The target was a NIPSNAP family protein from the Terrabacteria group: MVYELRVYRCMPGRKADVLTRFRDHTMGFFRKHGIHVVGFWETAVGELDELTYITRYESWEDREKKWGAFQADPEWHRVREKSHERGWLVEHIRTALLTATDFSPKV

The starting design was an antibody Fv: VH: QVQLVQSGAEVKKPGSSVKVSCKASGGTFNNYIFSWVRQAPGQGLEWMGGILPAFGKTNYAQKFQGRVTITADESTSTAYMELSSLRSEDTAVYYCARKSLLIDYGDAGIVWGQGTMVTVSS VL: QSVLTQPPSVSGAPGQRVTISCTGGNSDIKYIGDLHWYQQLPGAAPKLLIYGDGGHISGVPDRFSGSQSGTSASLAITGLQADDEADYYCQSMNLSSGDRFFGGGTQLTVL

Modelled complex:
Amino acid sequence: MVYELRVYRCMPGRKADVLTRFRDHTMGFFRKHGIHVVGFWETAVGELDELTYITRYESWEDREKKWGAFQADPEWHRVREKSHERGWLVEHIRTALLTATDFSPKV
Amino acid sequence: QVQLVQSGAEVKKPGSSVKVSCKASGGTFNNYIFSWVRQAPGQGLEWMGGILPAFGKTNYAQKFQGRVTITADESTSTAYMELSSLRSEDTAVYYCARKSLLIDYGDAGIVWGQGTMVTVSS
Amino acid sequence: QSVLTQPPSVSGAPGQRVTISCTGGNSDIKYIGDLHWYQQLPGAAPKLLIYGDGGHISGVPDRFSGSQSGTSASLAITGLQADDEADYYCQSMNLSSGDRFFGGGTQLTVL
Repeated sequence: MVYELRVYRCMPGRKADVLTRFRDHTMGFFRKHGIHVVGFWETAVGELDELTYITRYESWEDREKKWGAFQADPEWHRVREKSHERGWLVEHIRTALLTATDFSPKV
Repeated sequence: QVQLVQSGAEVKKPGSSVKVSCKASGGTFNNYIFSWVRQAPGQGLEWMGGILPAFGKTNYAQKFQGRVTITADESTSTAYMELSSLRSEDTAVYYCARKSLLIDYGDAGIVWGQGTMVTVSS
Repeated sequence: QSVLTQPPSVSGAPGQRVTISCTGGNSDIKYIGDLHWYQQLPGAAPKLLIYGDGGHISGVPDRFSGSQSGTSASLAITGLQADDEADYYCQSMNLSSGDRFFGGGTQLTVL
């Protein structure tokens, strides 16, 4: 199992639009392409314009296949392009690839 | 500021092997995929394979399966490509390239080494 | 084992817009990932211009842009400059095997 942490730094004033795109569109594409999400979190204390989530894959190769298929999906391109009609939504994305320790609870 | 420095040019005989090195400076070595790409004189780019050091995973292009070995040494921040059973058609410039596993919009690029000319002649 | 097809050459005058196409084989449409674009100046190593559907690459001018629809992609260069004279390659991945592959390359001449 390989996990990917993804922390979105939203453009000022655009966090609600990022959340709406996830709720209304991105989650559907994740299901379509078999991308398992462990969870989504907003920062309550700290950098407040953030959305944090973790995906899970069987391996790095599984991640390349599934994430690659999602990124190449023409319907996703259309949704992403439309969401940027009023400017960029996300300033940058911080990522990390993680493996569980032998003492980690199952999630 | 990130640089990939490759070993120098080599002249080889048919049937021998070559091992090209690629030393990475800057960044954390395990945060990257290292790929090897060659270019014969006057020809296009050809992907040979790559290594993901963090997971110890290699992937080889089918054309080179059985002749290419790609390795990495984290302690020296160096990736290697060894091509065996050399033929005249293996004469090319061999590039290493490094791609970040971390997606950062300000640093999502791919860095290339300067290339290593390998000439195979009798 | 997908083949990416590019025109062997394109040309344009300074200040004009040119496009370079990259098309995957129709039998491989299901297994081809995002298409990336590289510039190779004479005697130099390749340089990434476009990552996937056109995400920002530091140091690449805005006049370089990419688009993708299915297994077809296009690199657009506006405000063509003499320094744009180079070879241009698209690259993708076979999502089933993980093999990466390049298009045959396109030689851009600036008239």

The site spanned a helical stretch of the target, from Trp60 to Arg80, and neighbouring strands bearing Val2, Ile93, Thr95 and Leu97. The heavy chain covered Trp60 and the strands, while the light chain lay along the helices, forming salt bridges with Glu64 and Arg80.

Antibody residues are labelled heavy or light and numbered sequentially along each chain; unlabelled residues belong to the target. Each mutant was made from, and compared with, the best design so far, termed the incumbent. All structures were modelled, and every binding effect is a prediction, not a measurement.

## Mutant 1

Threonine was put in place of heavy Asp104, which grazed His92 and Ile93, and leucine in place of light Gly98, which had no lasting contact. What the pair produced was tighter predicted binding, and the mutant became the incumbent.

The threonine remained marginal, but the leucine packed against Glu61, Glu64 and Lys65, and light Ser96 gained a backbone hydrogen bond to Lys65. Charged side chains have aliphatic stems that leucine can cover, a plausible source of the gain, although neither mutation was tested alone.

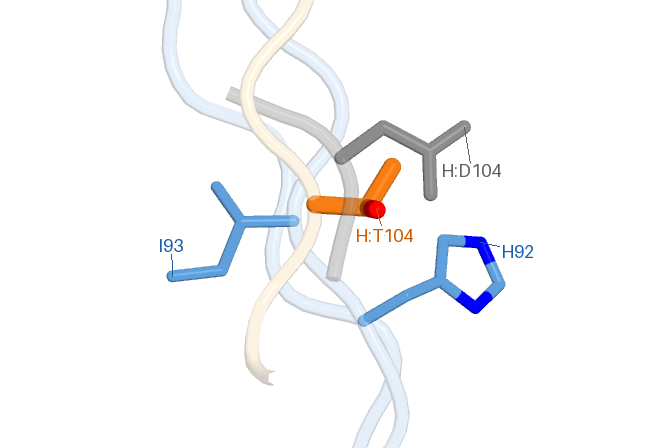
Threonine (orange) in place of heavy Asp104 (gray), with the target's His92 and Ile93 (blue). Here and below, any dashes link polar atoms that lie close in one sampled model; the description keeps to bonds found in a majority of the models.

## Mutant 2

Glutamate was introduced in place of light Gly55, which did not engage the target. Predicted binding was unaffected, and the incumbent stood. The glutamate likewise found no partner, which probably explains the result.

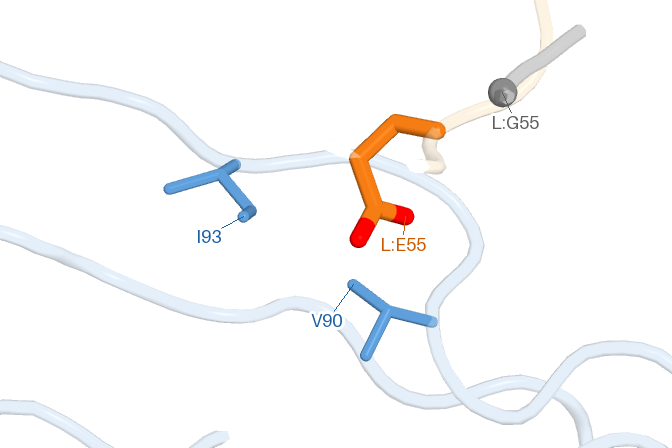
Glutamate in place of light Gly55, with Val90 and Ile93.

## Mutant 3

This mutant had asparagine in place of light Asp34, which rested against Gln71. The finding was that predicted binding improved, and the mutation was carried forward.

Asparagine formed hydrogen bonds with His77 and the backbone of Gln71. Its amide can donate to a backbone carbonyl, as a carboxylate cannot, and is less costly to remove from water. Either property could have helped.

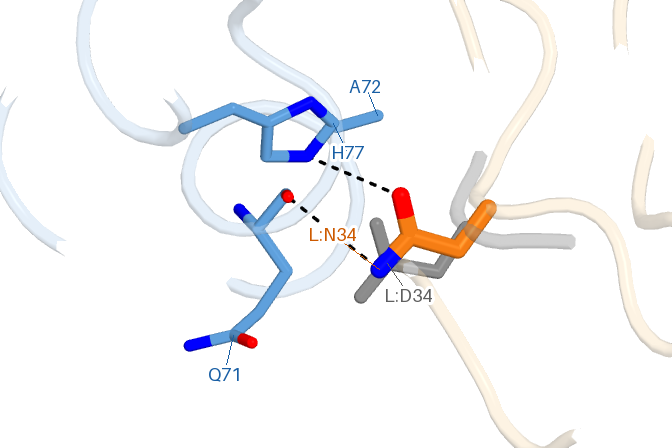
Asparagine in place of light Asp34, with Gln71, Ala72 and His77.

## Mutant 4

Histidine was tried in place of light Met93, which only brushed Glu64. What it produced was far weaker predicted binding, and it was discarded.

The histidine grazed Gln71 and the pose shifted: heavy Thr104 gained a main-chain hydrogen bond with Ile93, but heavy Leu101 lost its packing against Trp60. A rigid, polar ring may have fitted poorly where flexible methionine had sat, disturbing both chains.

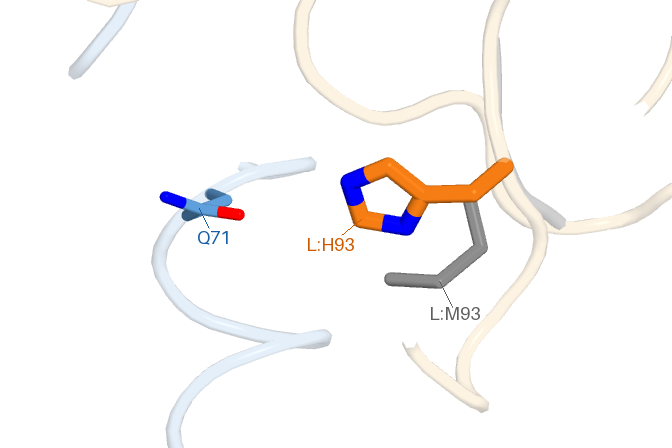
Histidine in place of light Met93, with Gln71.

## Mutant 5

Leucine in place of heavy Thr104, which skimmed Arg6, Ile93 and Thr95, accompanied isoleucine in place of light Leu95, which lay against Gly68 and Ala69. Predicted binding suffered, and neither mutation was kept.

The isoleucine retained both partners. The new leucine packed against Ile93 and Thr95, and its loop gained main-chain hydrogen bonds to both, along with packing against His92. However, heavy Leu101 again lost Trp60. That loss may have outweighed the closer fit to the strand, though the two mutations were not separated.

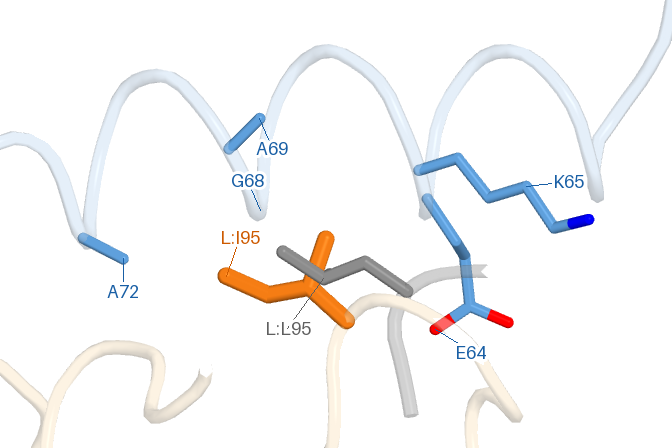
Isoleucine in place of light Leu95, with Gly68, Ala69 and their neighbours.

## Mutant 6

Aspartate was put in place of both light Asn34, which hydrogen-bonded to Gln71 and His77, and light Ser96, which made a backbone hydrogen bond to Lys65. The upshot was that predicted binding deteriorated, so the incumbent remained.

Light Asp96 preserved the backbone bond, whereas light Asp34 had no stable contact, and several contacts elsewhere rearranged. Given mutant 3, the restored charge at light position 34 was the likelier cause.

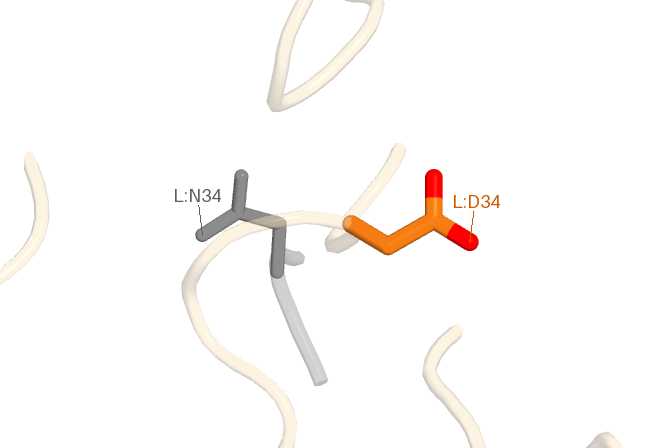
Aspartate in place of light Asn34, with no target residue near enough to draw.

## Mutant 7

Tyrosine was tested in place of heavy Leu101, which packed against Trp60 and made a backbone hydrogen bond to Thr95. The exchange produced essentially unaltered predicted binding and was not adopted. Tyrosine kept both interactions and also reached Leu97, suggesting that either large side chain covered Trp60 adequately.

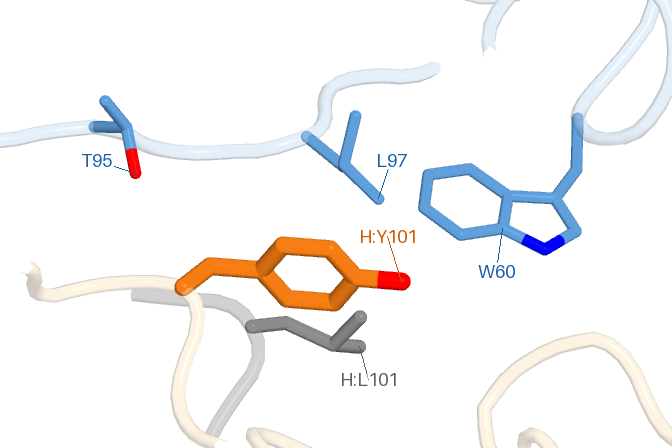
Tyrosine in place of heavy Leu101, with Trp60, Thr95 and Leu97.

## Mutant 8

This mutant carried arginine in place of heavy Phe55, which lay on Val2 and Leu97, and methionine in place of light Ile32, which grazed Ala72. As for predicted binding, it was little affected, and the incumbent was retained.

Arginine only brushed Val2 and Thr99, and methionine remained at the edge of Ala72. New main-chain hydrogen bonds, from heavy Leu102 to Thr95 and heavy Thr104 to Ile93, may have offset the lost aromatic packing.

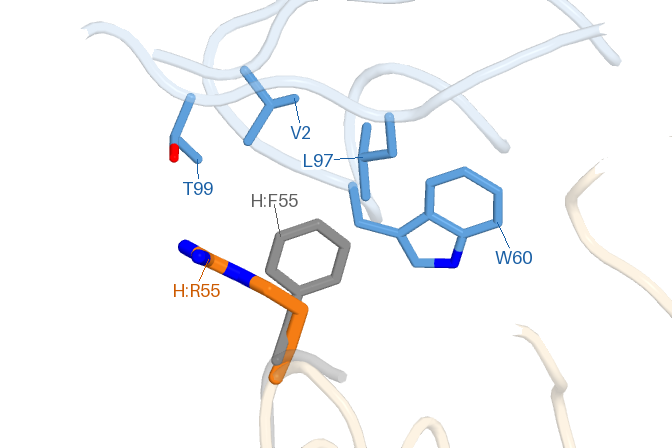
Arginine in place of heavy Phe55, with Val2, Trp60, Leu97 and Thr99.

## Mutant 9

Proline was put in place of heavy Leu102, which skimmed Ile93 and Thr95, and leucine in place of heavy Tyr105, which packed against Trp88, Val90 and Ile93. On balance, predicted binding held steady, and the pair was set aside.

Proline met Arg63, leucine kept only Ile93, and heavy Leu101 lost its bond to Thr95, while light Met93 settled against Glu64. The tyrosine's wider reach thus appeared dispensable.

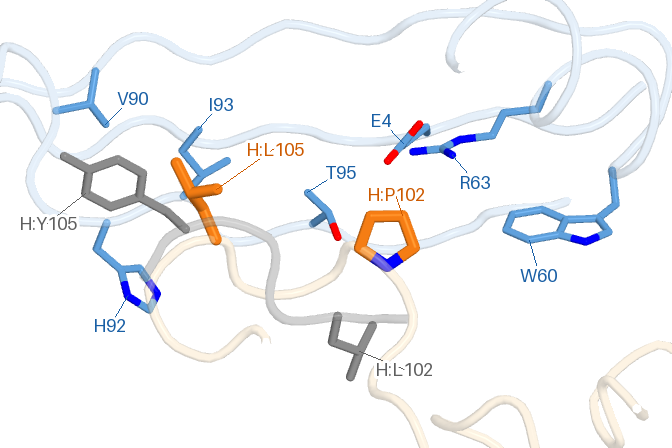
Proline and leucine in place of heavy Leu102 and heavy Tyr105, with Arg63, Val90, Ile93 and Thr95.

## Mutant 10

Histidine was introduced in place of heavy Leu52, which contacted Trp60, and glutamate in place of heavy Phe55, which contacted Val2 and Leu97. With them came glutamine in place of light Asp53, salt-bridged to Arg80, and isoleucine in place of light Met93, which brushed Glu64. What these mutations produced was much the same predicted binding, and none was kept.

Both new heavy residues packed against Trp60. The glutamine traded the salt bridge for packing and a hydrogen bond at His77 and a backbone hydrogen bond to Arg80, while the isoleucine made no lasting contact. Gains and losses may have cancelled.

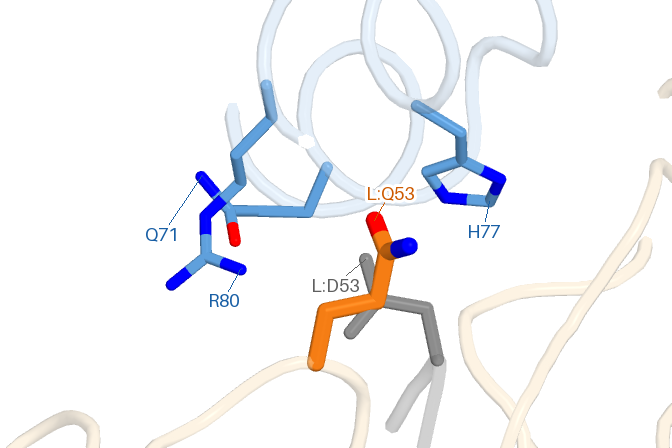
Glutamine in place of light Asp53, with Gln71, His77 and Arg80.

## Mutant 11

Serine was tried in place of heavy Lys57, which packed and formed a salt bridge with Glu61, alongside leucine in place of light Asn34, the hydrogen-bonding partner of Gln71 and His77. Predicted binding was largely unaffected, leaving the incumbent in place.

Serine merely grazed Trp60, and leucine lay against Gly68. Since leucine was tolerated here and aspartate had fared worse, avoiding negative charge at light position 34 may have mattered more than the hydrogen bonds themselves.

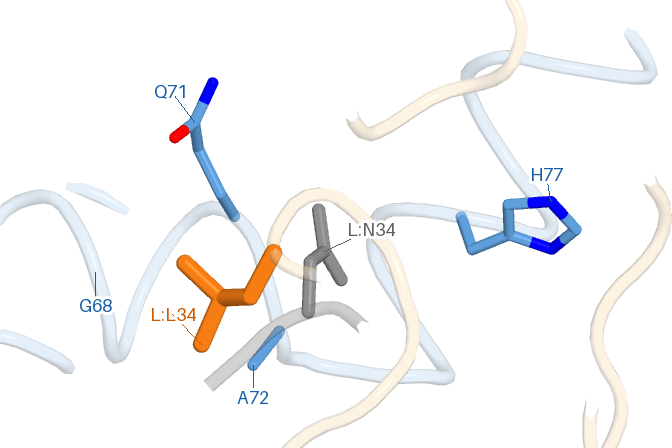
Leucine in place of light Asn34, with Gly68, Gln71, Ala72 and His77.

## Mutant 12

This mutant combined glutamate in place of heavy Gly106, serine in place of light Gly33, isoleucine in place of light Leu35 and glutamate in place of light Gly55. Of the old residues, only light Gly33 reached the target, brushing Ala72. The result was that predicted binding improved, and all four mutations passed into the incumbent.

The serine still only brushed Ala72, the others made no stable contact, and heavy Tyr105 lost its packing against Val90 and Ile93. The contacts therefore did not explain the gain. Replacing glycines may have stiffened the loops, although light Glu55 alone had been neutral in mutant 2.

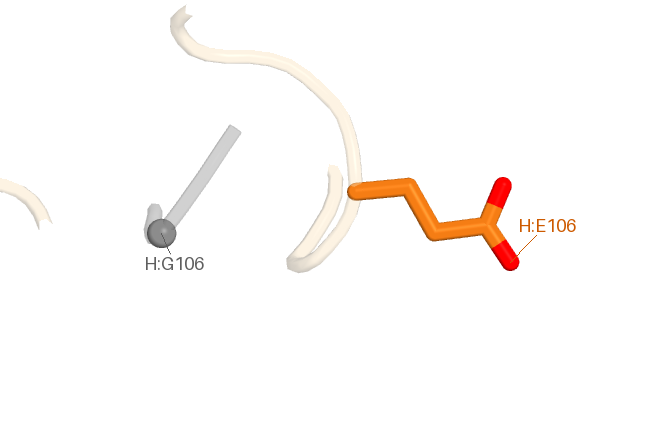
Glutamate in place of heavy Gly106, with no target residue near enough to draw.

## Mutant 13

Glutamate was put in place of both heavy Leu102, which skimmed Thr95 and Ala96, and light Leu95, which covered Gly68 and Ala69. The mutant also had serine in place of light Gly54, which lacked a steady partner, and glutamine in place of light Leu98, which lay across Glu61, Glu64 and Lys65. Together they produced far weaker predicted binding and were rejected.

The complex could not be modelled reliably, so the new contacts were unknown. Exchanging three leucines for polar residues probably removed nonpolar packing and may have brought negative charge near Glu61 and Glu64, but no single mutation could be blamed.

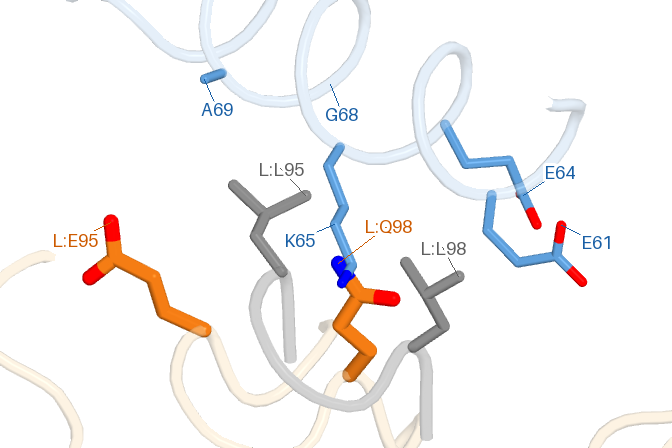
Glutamate and glutamine in place of light Leu95 and light Leu98, overlaid on the incumbent's pose with Glu61, Glu64, Lys65, Gly68 and Ala69.

## Mutant 14

Glutamate was tested in place of heavy Ser100, which had no regular contact with the target. Predicted binding was unaffected, and the mutation was dropped. The glutamate found no partner either, and although heavy Leu102 now packed against Trp60, Thr95 and Ala96, this brought no evident benefit.

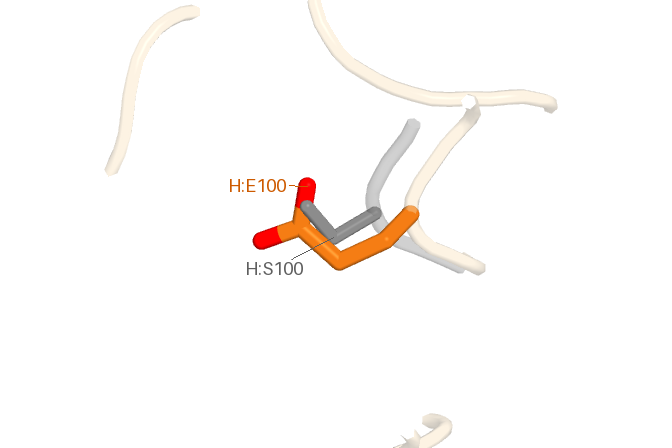
Glutamate in place of heavy Ser100, with no target residue close enough to show.

## Mutant 15

Isoleucine was introduced in place of heavy Thr28, which lay outside the interface. In this case predicted binding held steady, and the incumbent stood. The isoleucine also stayed clear of the target, presumably leaving it nothing to influence.

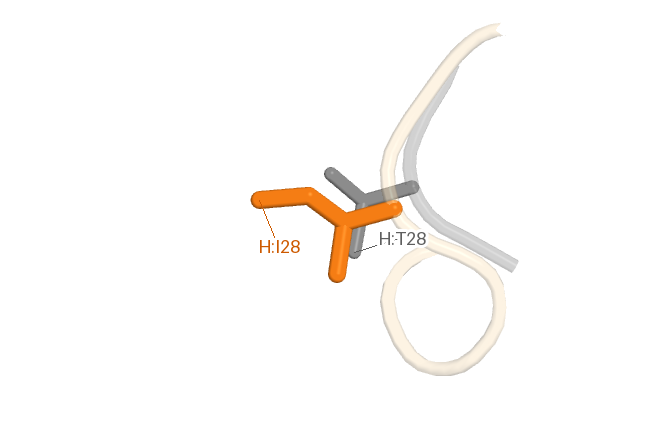
Isoleucine in place of heavy Thr28, with no target residue close enough to show.

## The best design and the target's preferences

The best design was mutant 12: VH: QVQLVQSGAEVKKPGSSVKVSCKASGGTFNNYIFSWVRQAPGQGLEWMGGILPAFGKTNYAQKFQGRVTITADESTSTAYMELSSLRSEDTAVYYCARKSLLITYEDAGIVWGQGTMVTVSS VL: QSVLTQPPSVSGAPGQRVTISCTGGNSDIKYISNIHWYQQLPGAAPKLLIYGDGEHISGVPDRFSGSQSGTSASLAITGLQADDEADYYCQSMNLSSLDRFFGGGTQLTVL

It differed from the start at heavy Thr104 and Glu106, and at light Ser33, Asn34, Ile35, Glu55 and Leu98. Its interface was modelled with confidence, and its predicted binding was far better than that of the starting design.

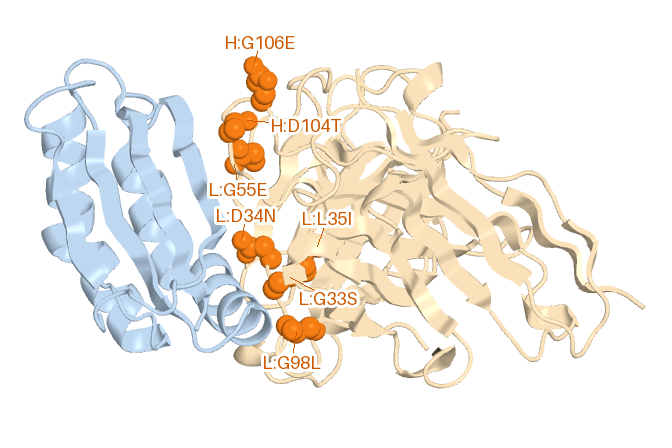
The final complex, with the target pale blue, the antibody pale orange and the mutated side chains as orange spheres.

Along the helices, the predictions favoured nonpolar cover, with light Leu95 over the small Gly68 and Ala69 and light Leu98 across Glu61, Glu64 and Lys65, though neither position was varied alone. Beside them, light Arg100 formed a salt bridge with Glu64, and light Ser96 a backbone hydrogen bond with Lys65. The clearest preference was for an uncharged residue at light position 34, where asparagine bonded to Gln71 and His77.

In the heavy chain, the predictions favoured keeping Trp60 covered, with leucine or tyrosine at position 101 supported by heavy Leu52, while heavy Ile103 held Thr95 through a backbone hydrogen bond. Heavy Phe55, Lys57 and Tyr105 were replaceable in the combinations tried. The changes to avoid, by the same predictions, were aspartate at light position 34, histidine at light position 93, wholesale polar replacement of the interface leucines, and extra strand contacts gained at the expense of Trp60.